# Tuning a nanobody against GSK3-beta interaction protein

The starting design was a 124-residue nanobody that rested its CDR3 along a strand of GSK3-beta interaction protein from Mirini, with CDR1 against a neighbouring helix.

Target sequence (possibly a single domain): MDSPDLLWEEEARAVILDVQAHVKEIGISPILHSTNSRVYLNLTTLECQPFTVELSSAGFRTVAKKYNSIDDEAGTYFDTPYALLTVLSPAFPGSFADLLRRKLEGINNDHGSCSGE

Starting nanobody: DVQLVESGGGLVHPGGSLRLSCAASGRTSYLQAMGWFRQAPGKDREFVAAILLGRDNTYYADSVQGRFTISRDNDKNSVYLQMNSLKPEDTAVYYCAARTLYSKNFDEDTYDYWGRGTQVTVSS

This is the structural model for those sequences.
Amino acid sequence: MDSPDLLWEEEARAVILDVQAHVKEIGISPILHSTNSRVYLNLTTLECQPFTVELSSAGFRTVAKKYNSIDDEAGTYFDTPYALLTVLSPAFPGSFADLLRRKLEGINNDHGSCSGE
Amino acid sequence: DVQLVESGGGLVHPGGSLRLSCAASGRTSYLQAMGWFRQAPGKDREFVAAILLGRDNTYYADSVQGRFTISRDNDKNSVYLQMNSLKPEDTAVYYCAARTLYSKNFDEDTYDYWGRGTQVTVSS
């Protein structure tokens, strides 16, 4: 079972670990299966906005403004998850800077879940 | 592509203990959380406990805090619910659930995969 799509799933898991503190929710799509060339992530920003994100050798792009979906109007490609989140989530840059500051000061802040859809 | 199988249910007297097991198979590397829900007769299904895979942080419903412990065995893709000090109110069908989503929202609609359930009956 060491297929090419396991490579992209491993990349997606690394991305999740990198950014999970700076989003409300993130995970590999259980519906949009990975291929040898790409994997799909569901994520919800700190502003409670949901997206499906494609990860491939071309980078990161949104493919829908809801989970488990691909719309006709795909977004532009970003080289990193940080670049994507900077565009999608106005609170992201501050969250990242605040986490680094809090780790230096020993203060822990958790982000709450989104409610009311 | 993920299958969950519960075991360990049964009949026990109040104050007794049971240990539920849930074996996961299939594409388990996607999973970010596993947990337990329960449904008593005439009631909605409710959250019991969750473990966020990775650091194994655990979360519990208020009604079971201090009595139930969720844990996992990474080598066997299994999650356990140790239930101590059981009360008649704990009588329910217990369901194992799993999801690919990293989130501290434990609403049942965030879970992608469900077992068939195992009956727990606490009766004097």
């Amino acid at each position: 079972m060491d297929s090419p799509d396991l490579l992209w799933e491993e990349e997606a898991r690394a991305v999740i670990l990198d950014v999970q503190a700076h989003v409300k929710e993130i995970g590999i799509s259980p519906i949009l299966h990975s291929t040898n060339s790409r994997v799909y992530l569901n994520l919800t920003t700190l502003e409670c906005q949901p997206f499906t994100v494609e990860l491939s050798s071309a980078g990161f792009r949104t493919v829908a403004k809801k989970y488990n979906s691909i719309d006709d109007e795909a977004g532009t490609y970003f080289d990193t998850p940080y670049a994507l989140l900077t565009v999608l989530s106005p609170a992201f840059p501050g969250s990242f800077a605040d986490l680094l500051r809090r780790k230096l000061e020993g203060i822990n802040n958790d982000h709450g879940s989104c409610s009311g859809e | 592509d993920v299958q969950l199988v519960e075991s360990g249910g049964g009949l026990v007297h109040p104050g007794g203990s049971l240990r539920l097991s849930c074996a996961a198979s299939g594409r388990t590397s996607y999973l970010q959380a596993m947990g337990w829900f329960r449904q008593a007769p005439g009631k909605d299904r409710e959250f019991v406990a969750a473990i966020l895979l990775g650091r194994d942080n655990t979360y519990y419903a208020d009604s079971v805090q201090g009595r139930f412990t969720i844990s996992r065995d990474n080598d066997k893709n299994s999650v356990y619910l140790q239930m101590n000090s059981l009360k008649p109110e704990d009588t329910a069908v217990y369901y194992c659930a799993a999801r690919t989503l990293y989130s501290k929202n434990f609403d049942e609609d965030t879970y992608d995969y469900w077992g068939r359930g195992t009956q727990v009956t606490v009766s004097s």

The structures were modelled rather than measured, so read every effect on binding as a prediction. Numbering is sequential along each chain, not by an antibody scheme.

In CDR3, Tyr102 paired its backbone with target Ile26, while Leu101 lay against target Glu25, Ile26 and Tyr67. In CDR1, Arg27 formed a salt bridge with target Glu9, and Tyr30 leaned on target Glu9 and Ile28. Every trial mutated the incumbent, the best nanobody so far.

## Trial 1

Ser29Asn, Leu101Phe, Tyr102Val and Tyr113Val together were expected to reduce affinity sharply. Both central CDR3 side chains on the target strand changed shape, but the variant could not be placed reliably, so the cause stayed unclear.

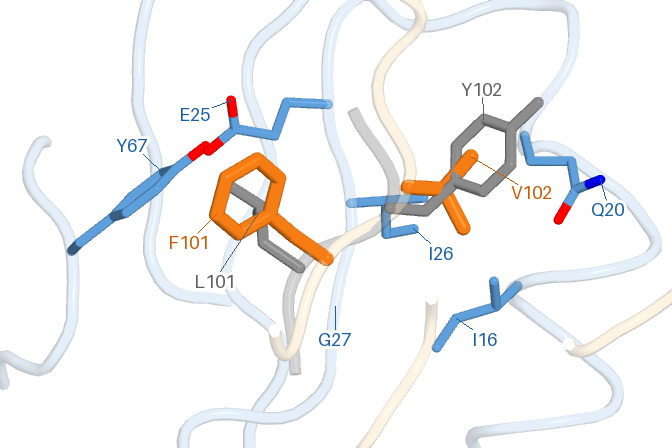
Binder Tyr102Val and Leu101Phe, old side chains in gray and new in orange, with target Gln20, Glu25, Ile26 and Tyr67 in blue. The close-ups each come from a single predicted structure, whose polar contacts are dashed; a bond that most other predictions lack is treated as absent in the text.

## Trial 2

With Ser29Asp, Thr100Tyr, Tyr102His and Ser103Glu, predicted affinity fell steeply, and no dependable pose emerged. Binder Ser103 had hydrogen-bonded to target Glu25, so a glutamate there may have been repelled, though the other mutations could also have been responsible.

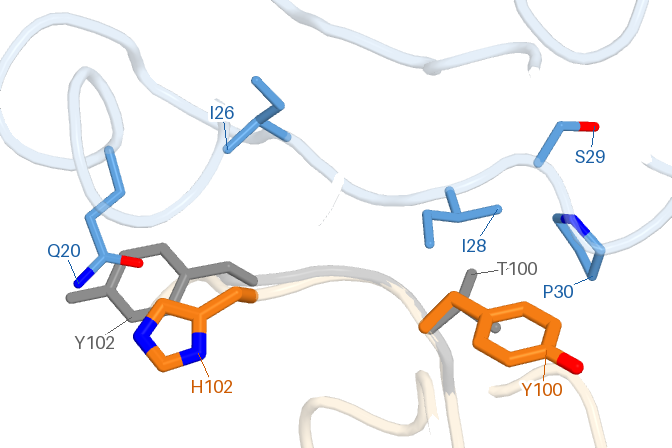
Tyr102His and Thr100Tyr, overlaid on the earlier pose, near target Gln20, Ile26, Ile28 and Pro30.

## Trial 3

Ser29Lys, Thr100Tyr, Lys104Leu and Asp109Glu were expected to enhance affinity, and all four were carried forward. Binder Thr100 had hydrogen-bonded to the backbone of target Ile28. The larger tyrosine instead covered target Gly27, Ile28 and Pro30 and hydrogen-bonded to Asn42. Binder Lys29 reached target Leu6 and formed a salt bridge with Glu9.

In exchange, position 104 lost its salt bridge to target Asp110, and some CDR3 contacts with target Glu25, Ile26 and Pro30 lapsed. Position 109 made no lasting contact either way. The gains plausibly outweighed the losses, but no mutation was isolated.

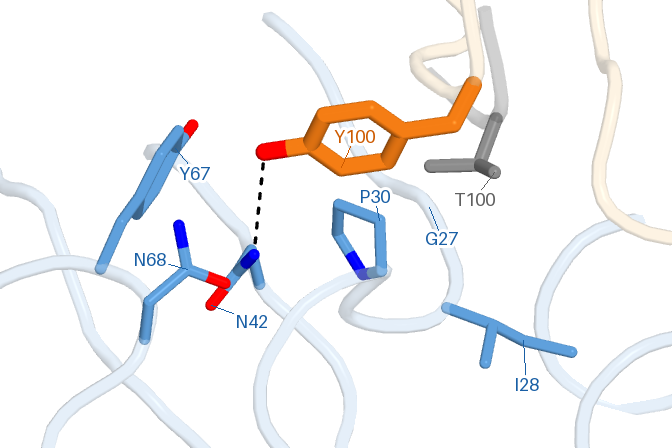
Thr100Tyr beside target Gly27, Ile28, Pro30 and Asn42.

## Trial 4

Tyr100His alone was far inferior by the score. Histidine kept the contacts with target Gly27 and Pro30 and the hydrogen bond to Asn42, but no longer packed against Ile28. This suggested that the smaller, more polar ring left valuable hydrophobic surface uncovered.

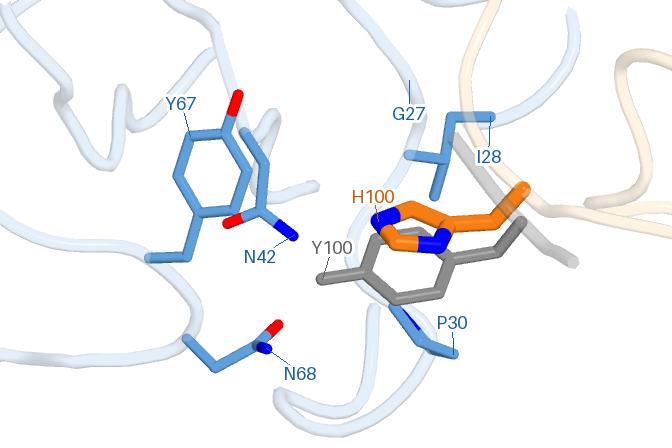
Tyr100His beside target Gly27, Ile28, Pro30 and Asn42.

## Trial 5

Lys29Ser, Tyr30Met, Arg55Glu and Leu101Asp lowered predicted affinity greatly and left the pose uncertain. The old residues had supplied a salt bridge to target Glu9 and packing against Leu6, Leu17, Ile26 and Ile28. Placing acids beside those nonpolar residues was one possible cost.

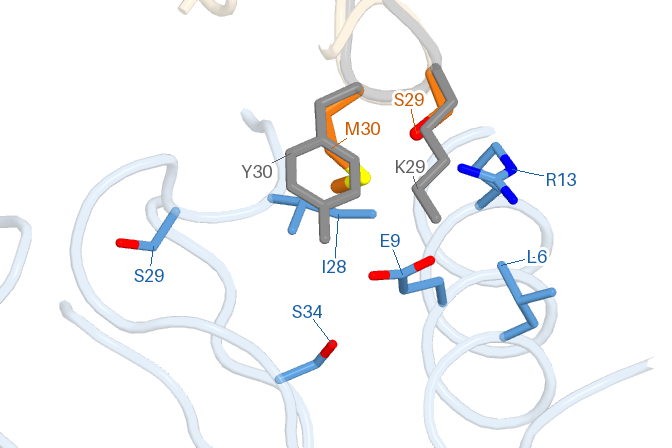
Tyr30Met and Lys29Ser, overlaid on the earlier pose, near target Leu6, Glu9 and Ile28.

## Trial 6

Gly54Glu with Arg55Lys was superior by the score and became the incumbent. Where glycine had only grazed target Leu17, binder Glu54 packed against it and formed a salt bridge with target Arg13. Binder Lys55 gave up the arginine's contact with that leucine.

The pose also shifted: binder Arg27 traded target His33 for Glu9, and binder Tyr30 moved its hydrogen bond from target Glu9 to Glu10. The benefit could have come from either mutation or from this resettling.

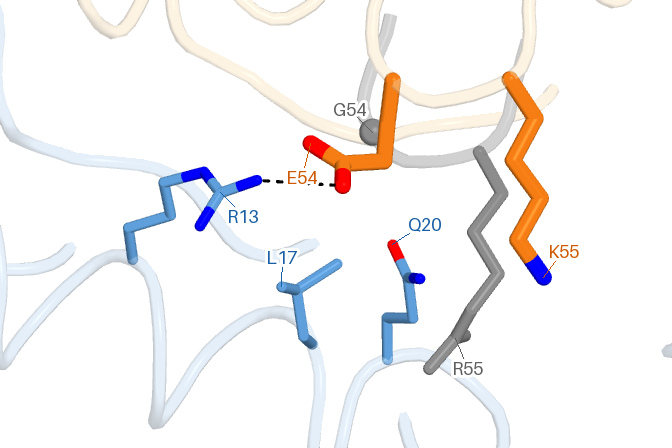
Gly54Glu and Arg55Lys with target Arg13, Leu17 and Gln20.

## Trial 7

Glu54Ser left predicted affinity about level, so the incumbent kept Glu54. Serine lost the salt bridge to target Arg13 and only brushed Leu17 and Gln20, while binder Lys29 came close to the like charge of that arginine. The bridge was apparently dispensable.

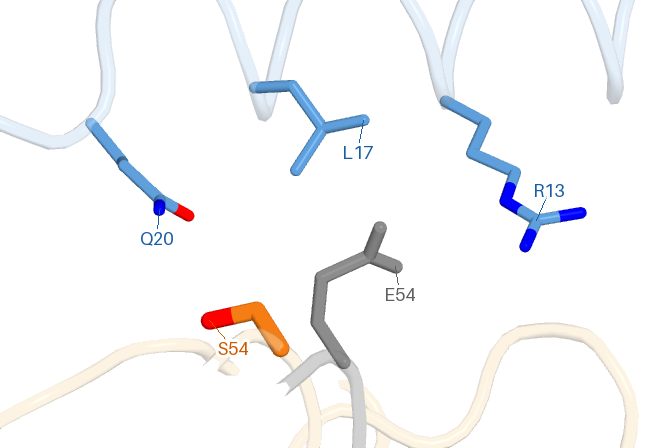
Glu54Ser with target Arg13, Leu17 and Gln20.

## Trial 8

Leu101Asp by itself was expected to reduce affinity severely. Leucine had nestled against target Glu25, Ile26 and Tyr67, whereas the variant had no trustworthy placement. Aspartate is costly to strip of water and would have faced another acid, which probably made it a poor match.

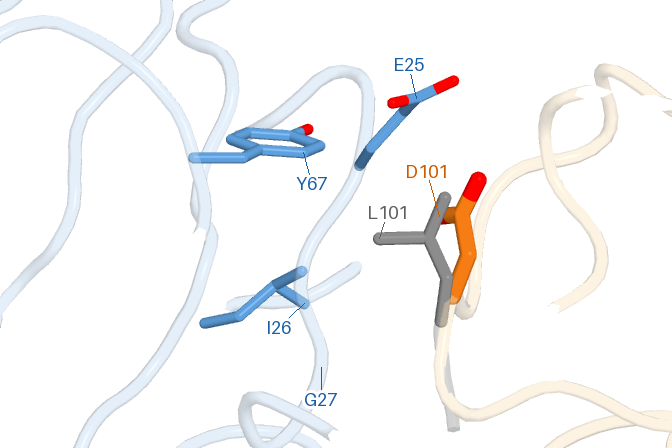
Leu101Asp, overlaid on the earlier pose, near target Glu25, Ile26 and Tyr67.

## Trial 9

After Tyr102Leu and Asp112Gln, predicted affinity dropped a long way, and the complex could not be modelled with confidence. Binder Tyr102 had rested on target Gln20 and Ile26, and binder Asp112 on target Pro30. Leucine can make the same backbone hydrogen bond as tyrosine, so the missing ring or the change at 112 may have mattered.

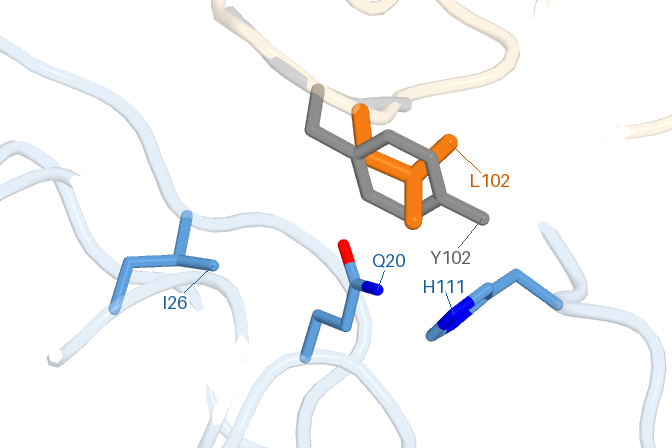
Tyr102Leu with target Gln20, Ile26 and His111.

## Trial 10

Tyr30Ser raised predicted affinity and was carried forward. Tyrosine had spread across target Glu9, Glu10, Arg13 and Ile28, whereas serine simply hydrogen-bonded to Arg13. Binder Glu54 also lost its salt bridge to that arginine. The contacts alone did not explain the gain, although a small polar residue may have sat more comfortably against the helix.

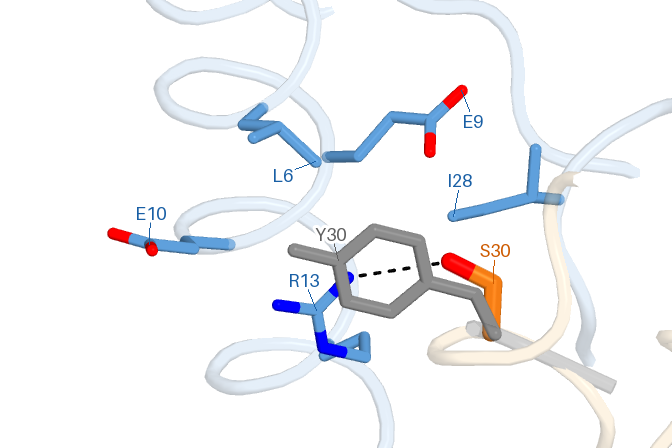
Tyr30Ser with target Glu9, Glu10, Arg13 and Ile28.

## Trial 11

Arg27Leu, Tyr100Asp, Leu101Val and Tyr102Val gave a design that was far inferior by the score, with no reliable pose. The mutations removed the charge that had paired with target Glu9 and shortened three consecutive side chains along the target strand, probably sacrificing much of the packing.

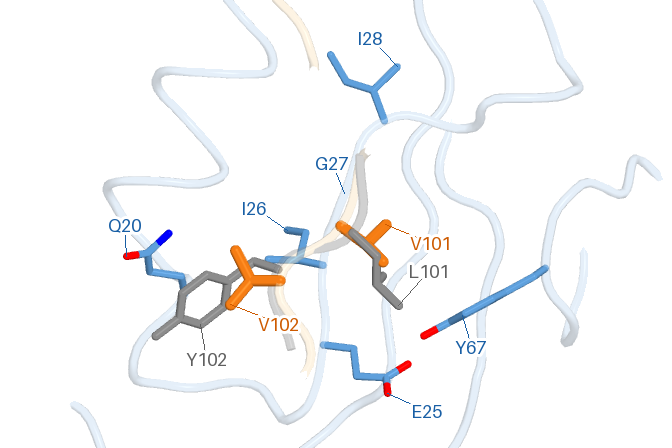
Tyr102Val and Leu101Val, overlaid on the earlier pose, near target Gln20, Glu25 and Ile26.

## Trial 12

Lys29Glu, Ser30Tyr, Glu54Val and Tyr102Phe were expected to reduce affinity greatly. Binder position 30 exchanged its hydrogen bond to target Arg13 for packing, and Val54 only skimmed target Leu17. Binder Phe102 kept the backbone bond to target Ile26 but stopped packing on it, while binder Glu29 made little contact. Several losses may have added up.

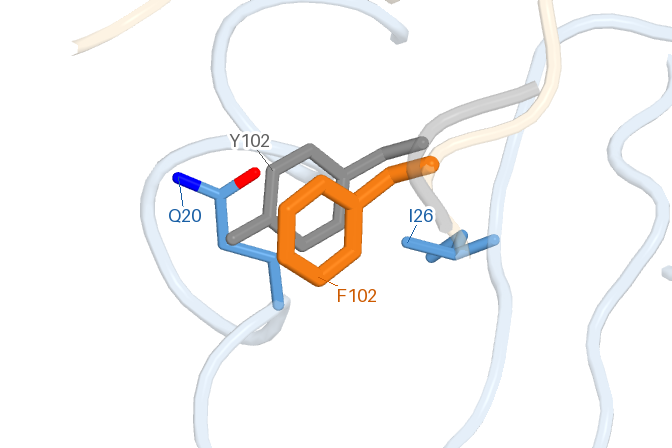
Tyr102Phe with target Gln20 and Ile26.

## Trial 13

With Glu54Arg, predicted affinity fell. Arginine still lay on target Leu17 and added packing and a hydrogen bond to Gln20, so lost contacts were not the explanation. A positive charge near target Arg13, or the cost of ordering a long side chain, may have offset the additions.

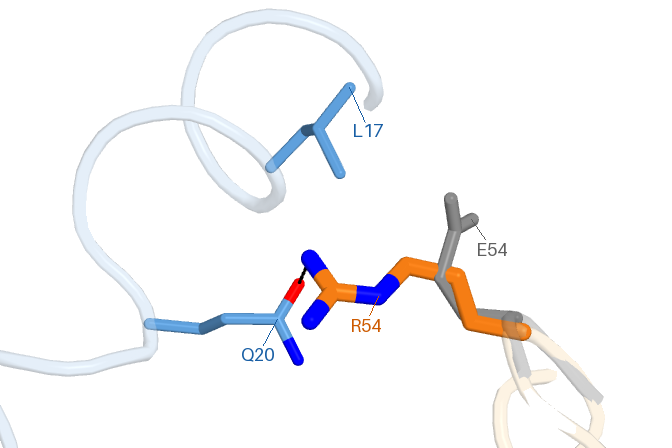
Glu54Arg with target Leu17 and Gln20.

## Trial 14

Glu54Trp plus Tyr102Phe was inferior by the score. Binder Trp54 settled on target Gln20 instead of Leu17, while binder Phe102 reproduced the tyrosine's contacts. That pointed tentatively to position 54, although a cost from losing the tyrosine hydroxyl could not be excluded.

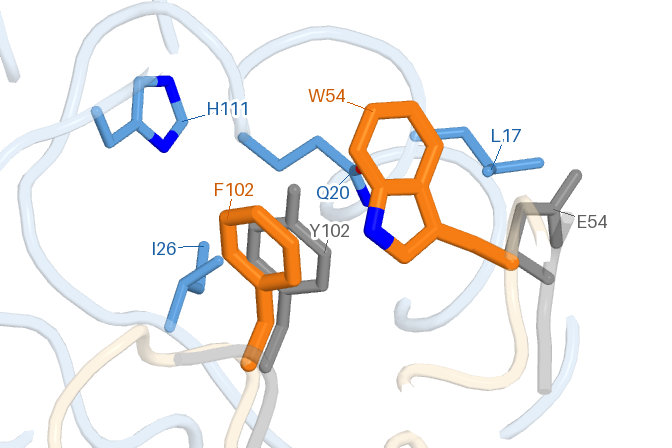
Tyr102Phe and Glu54Trp with target Leu17, Gln20 and Ile26.

## Trial 15

Ser30Tyr, Gln32Leu, Glu54Leu and Tyr100His sent predicted affinity sharply down. In a shifted pose, binder Leu54 met target Ile16 instead of Leu17, and binder Leu32 made only glancing contact. Position 30 lost its hydrogen bond to target Arg13, and His100 missed target Ile28, consistent with the single mutations at those positions.

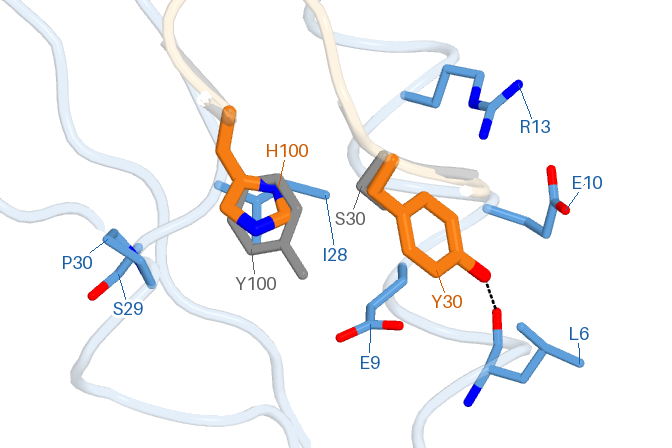
Ser30Tyr and Tyr100His with target Glu9, Arg13, Ile28 and Pro30.

## Trial 16

Arg27His, Lys29Glu, Leu101Asp and Asn105Phe were expected to reduce affinity heavily, and no convincing pose formed. Leu101Asp had already been damaging alone. Replacing binder Arg27 and adding an acid at 29 probably also made CDR1 a poorer partner for target Glu9.

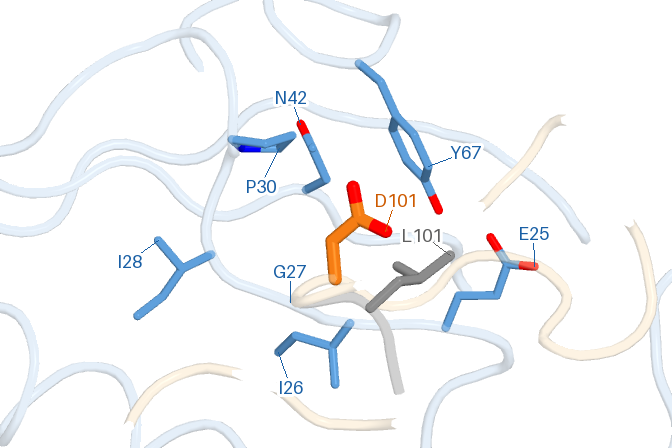
Leu101Asp, overlaid on the earlier pose, near target Glu25, Ile26 and Tyr67.

## Trial 17

The combination of Lys29Ser, Ser30Tyr, Lys55Arg and Tyr100His was much inferior by the score. Binder Ser29 gained a backbone hydrogen bond with target Arg13, but position 30 lost its own bond there, and position 55 stayed disengaged. Binder His100 again missed target Ile28, and other CDR3 contacts with target Glu25, Ile26 and Pro30 disappeared, suggesting a looser fit along the strand.

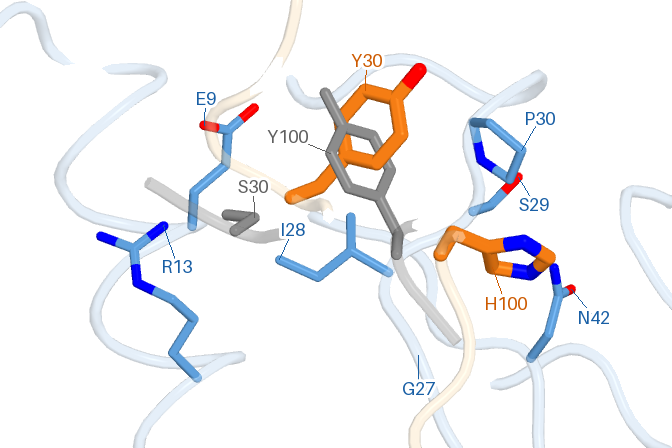
Tyr100His and Ser30Tyr with target Arg13, Ile28, Pro30 and Asn42.

## What this target wants from a binder

The best design came from trial 10 and carried Ser29Lys, Tyr30Ser, Gly54Glu, Arg55Lys, Thr100Tyr, Lys104Leu and Asp109Glu. Its predicted affinity was far above that of the start, and its interface was modelled confidently.

Final nanobody: DVQLVESGGGLVHPGGSLRLSCAASGRTKSLQAMGWFRQAPGKDREFVAAILLEKDNTYYADSVQGRFTISRDNDKNSVYLQMNSLKPEDTAVYYCAARYLYSLNFDEETYDYWGRGTQVTVSS

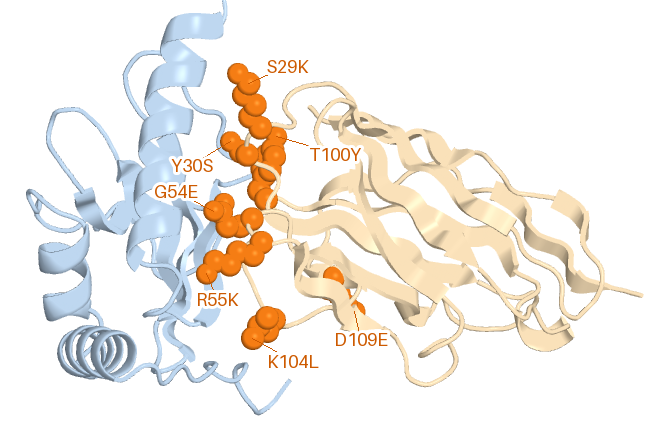
The final complex, with the target in pale blue, the binder in pale orange and side chains that differ from the start as orange spheres.

The predictions favored a largely hydrophobic CDR3 stretch along the target strand. That meant tyrosine at 100 covering target Ile28 and Pro30, leucine at 101 against target Glu25 and Ile26, and probably an aromatic residue at 102, resting on target Gln20 and backbone-paired with Ile26. Position 102 was never mutated alone. Neither were binder Arg27, Ser103 and Asp112, which supported the interface through target Glu9, Glu25 and Pro30, respectively.

Against the helix, the predictions preferred a small hydrogen-bonding serine at binder position 30, facing target Arg13, and accepted glutamate or serine at 54, near target Leu17. The clearest things to avoid were aspartate at 101, histidine at 100, arginine at 54 and tyrosine at 30. The last two touched more of the target than the preferred residues did, yet gave lower predicted affinity.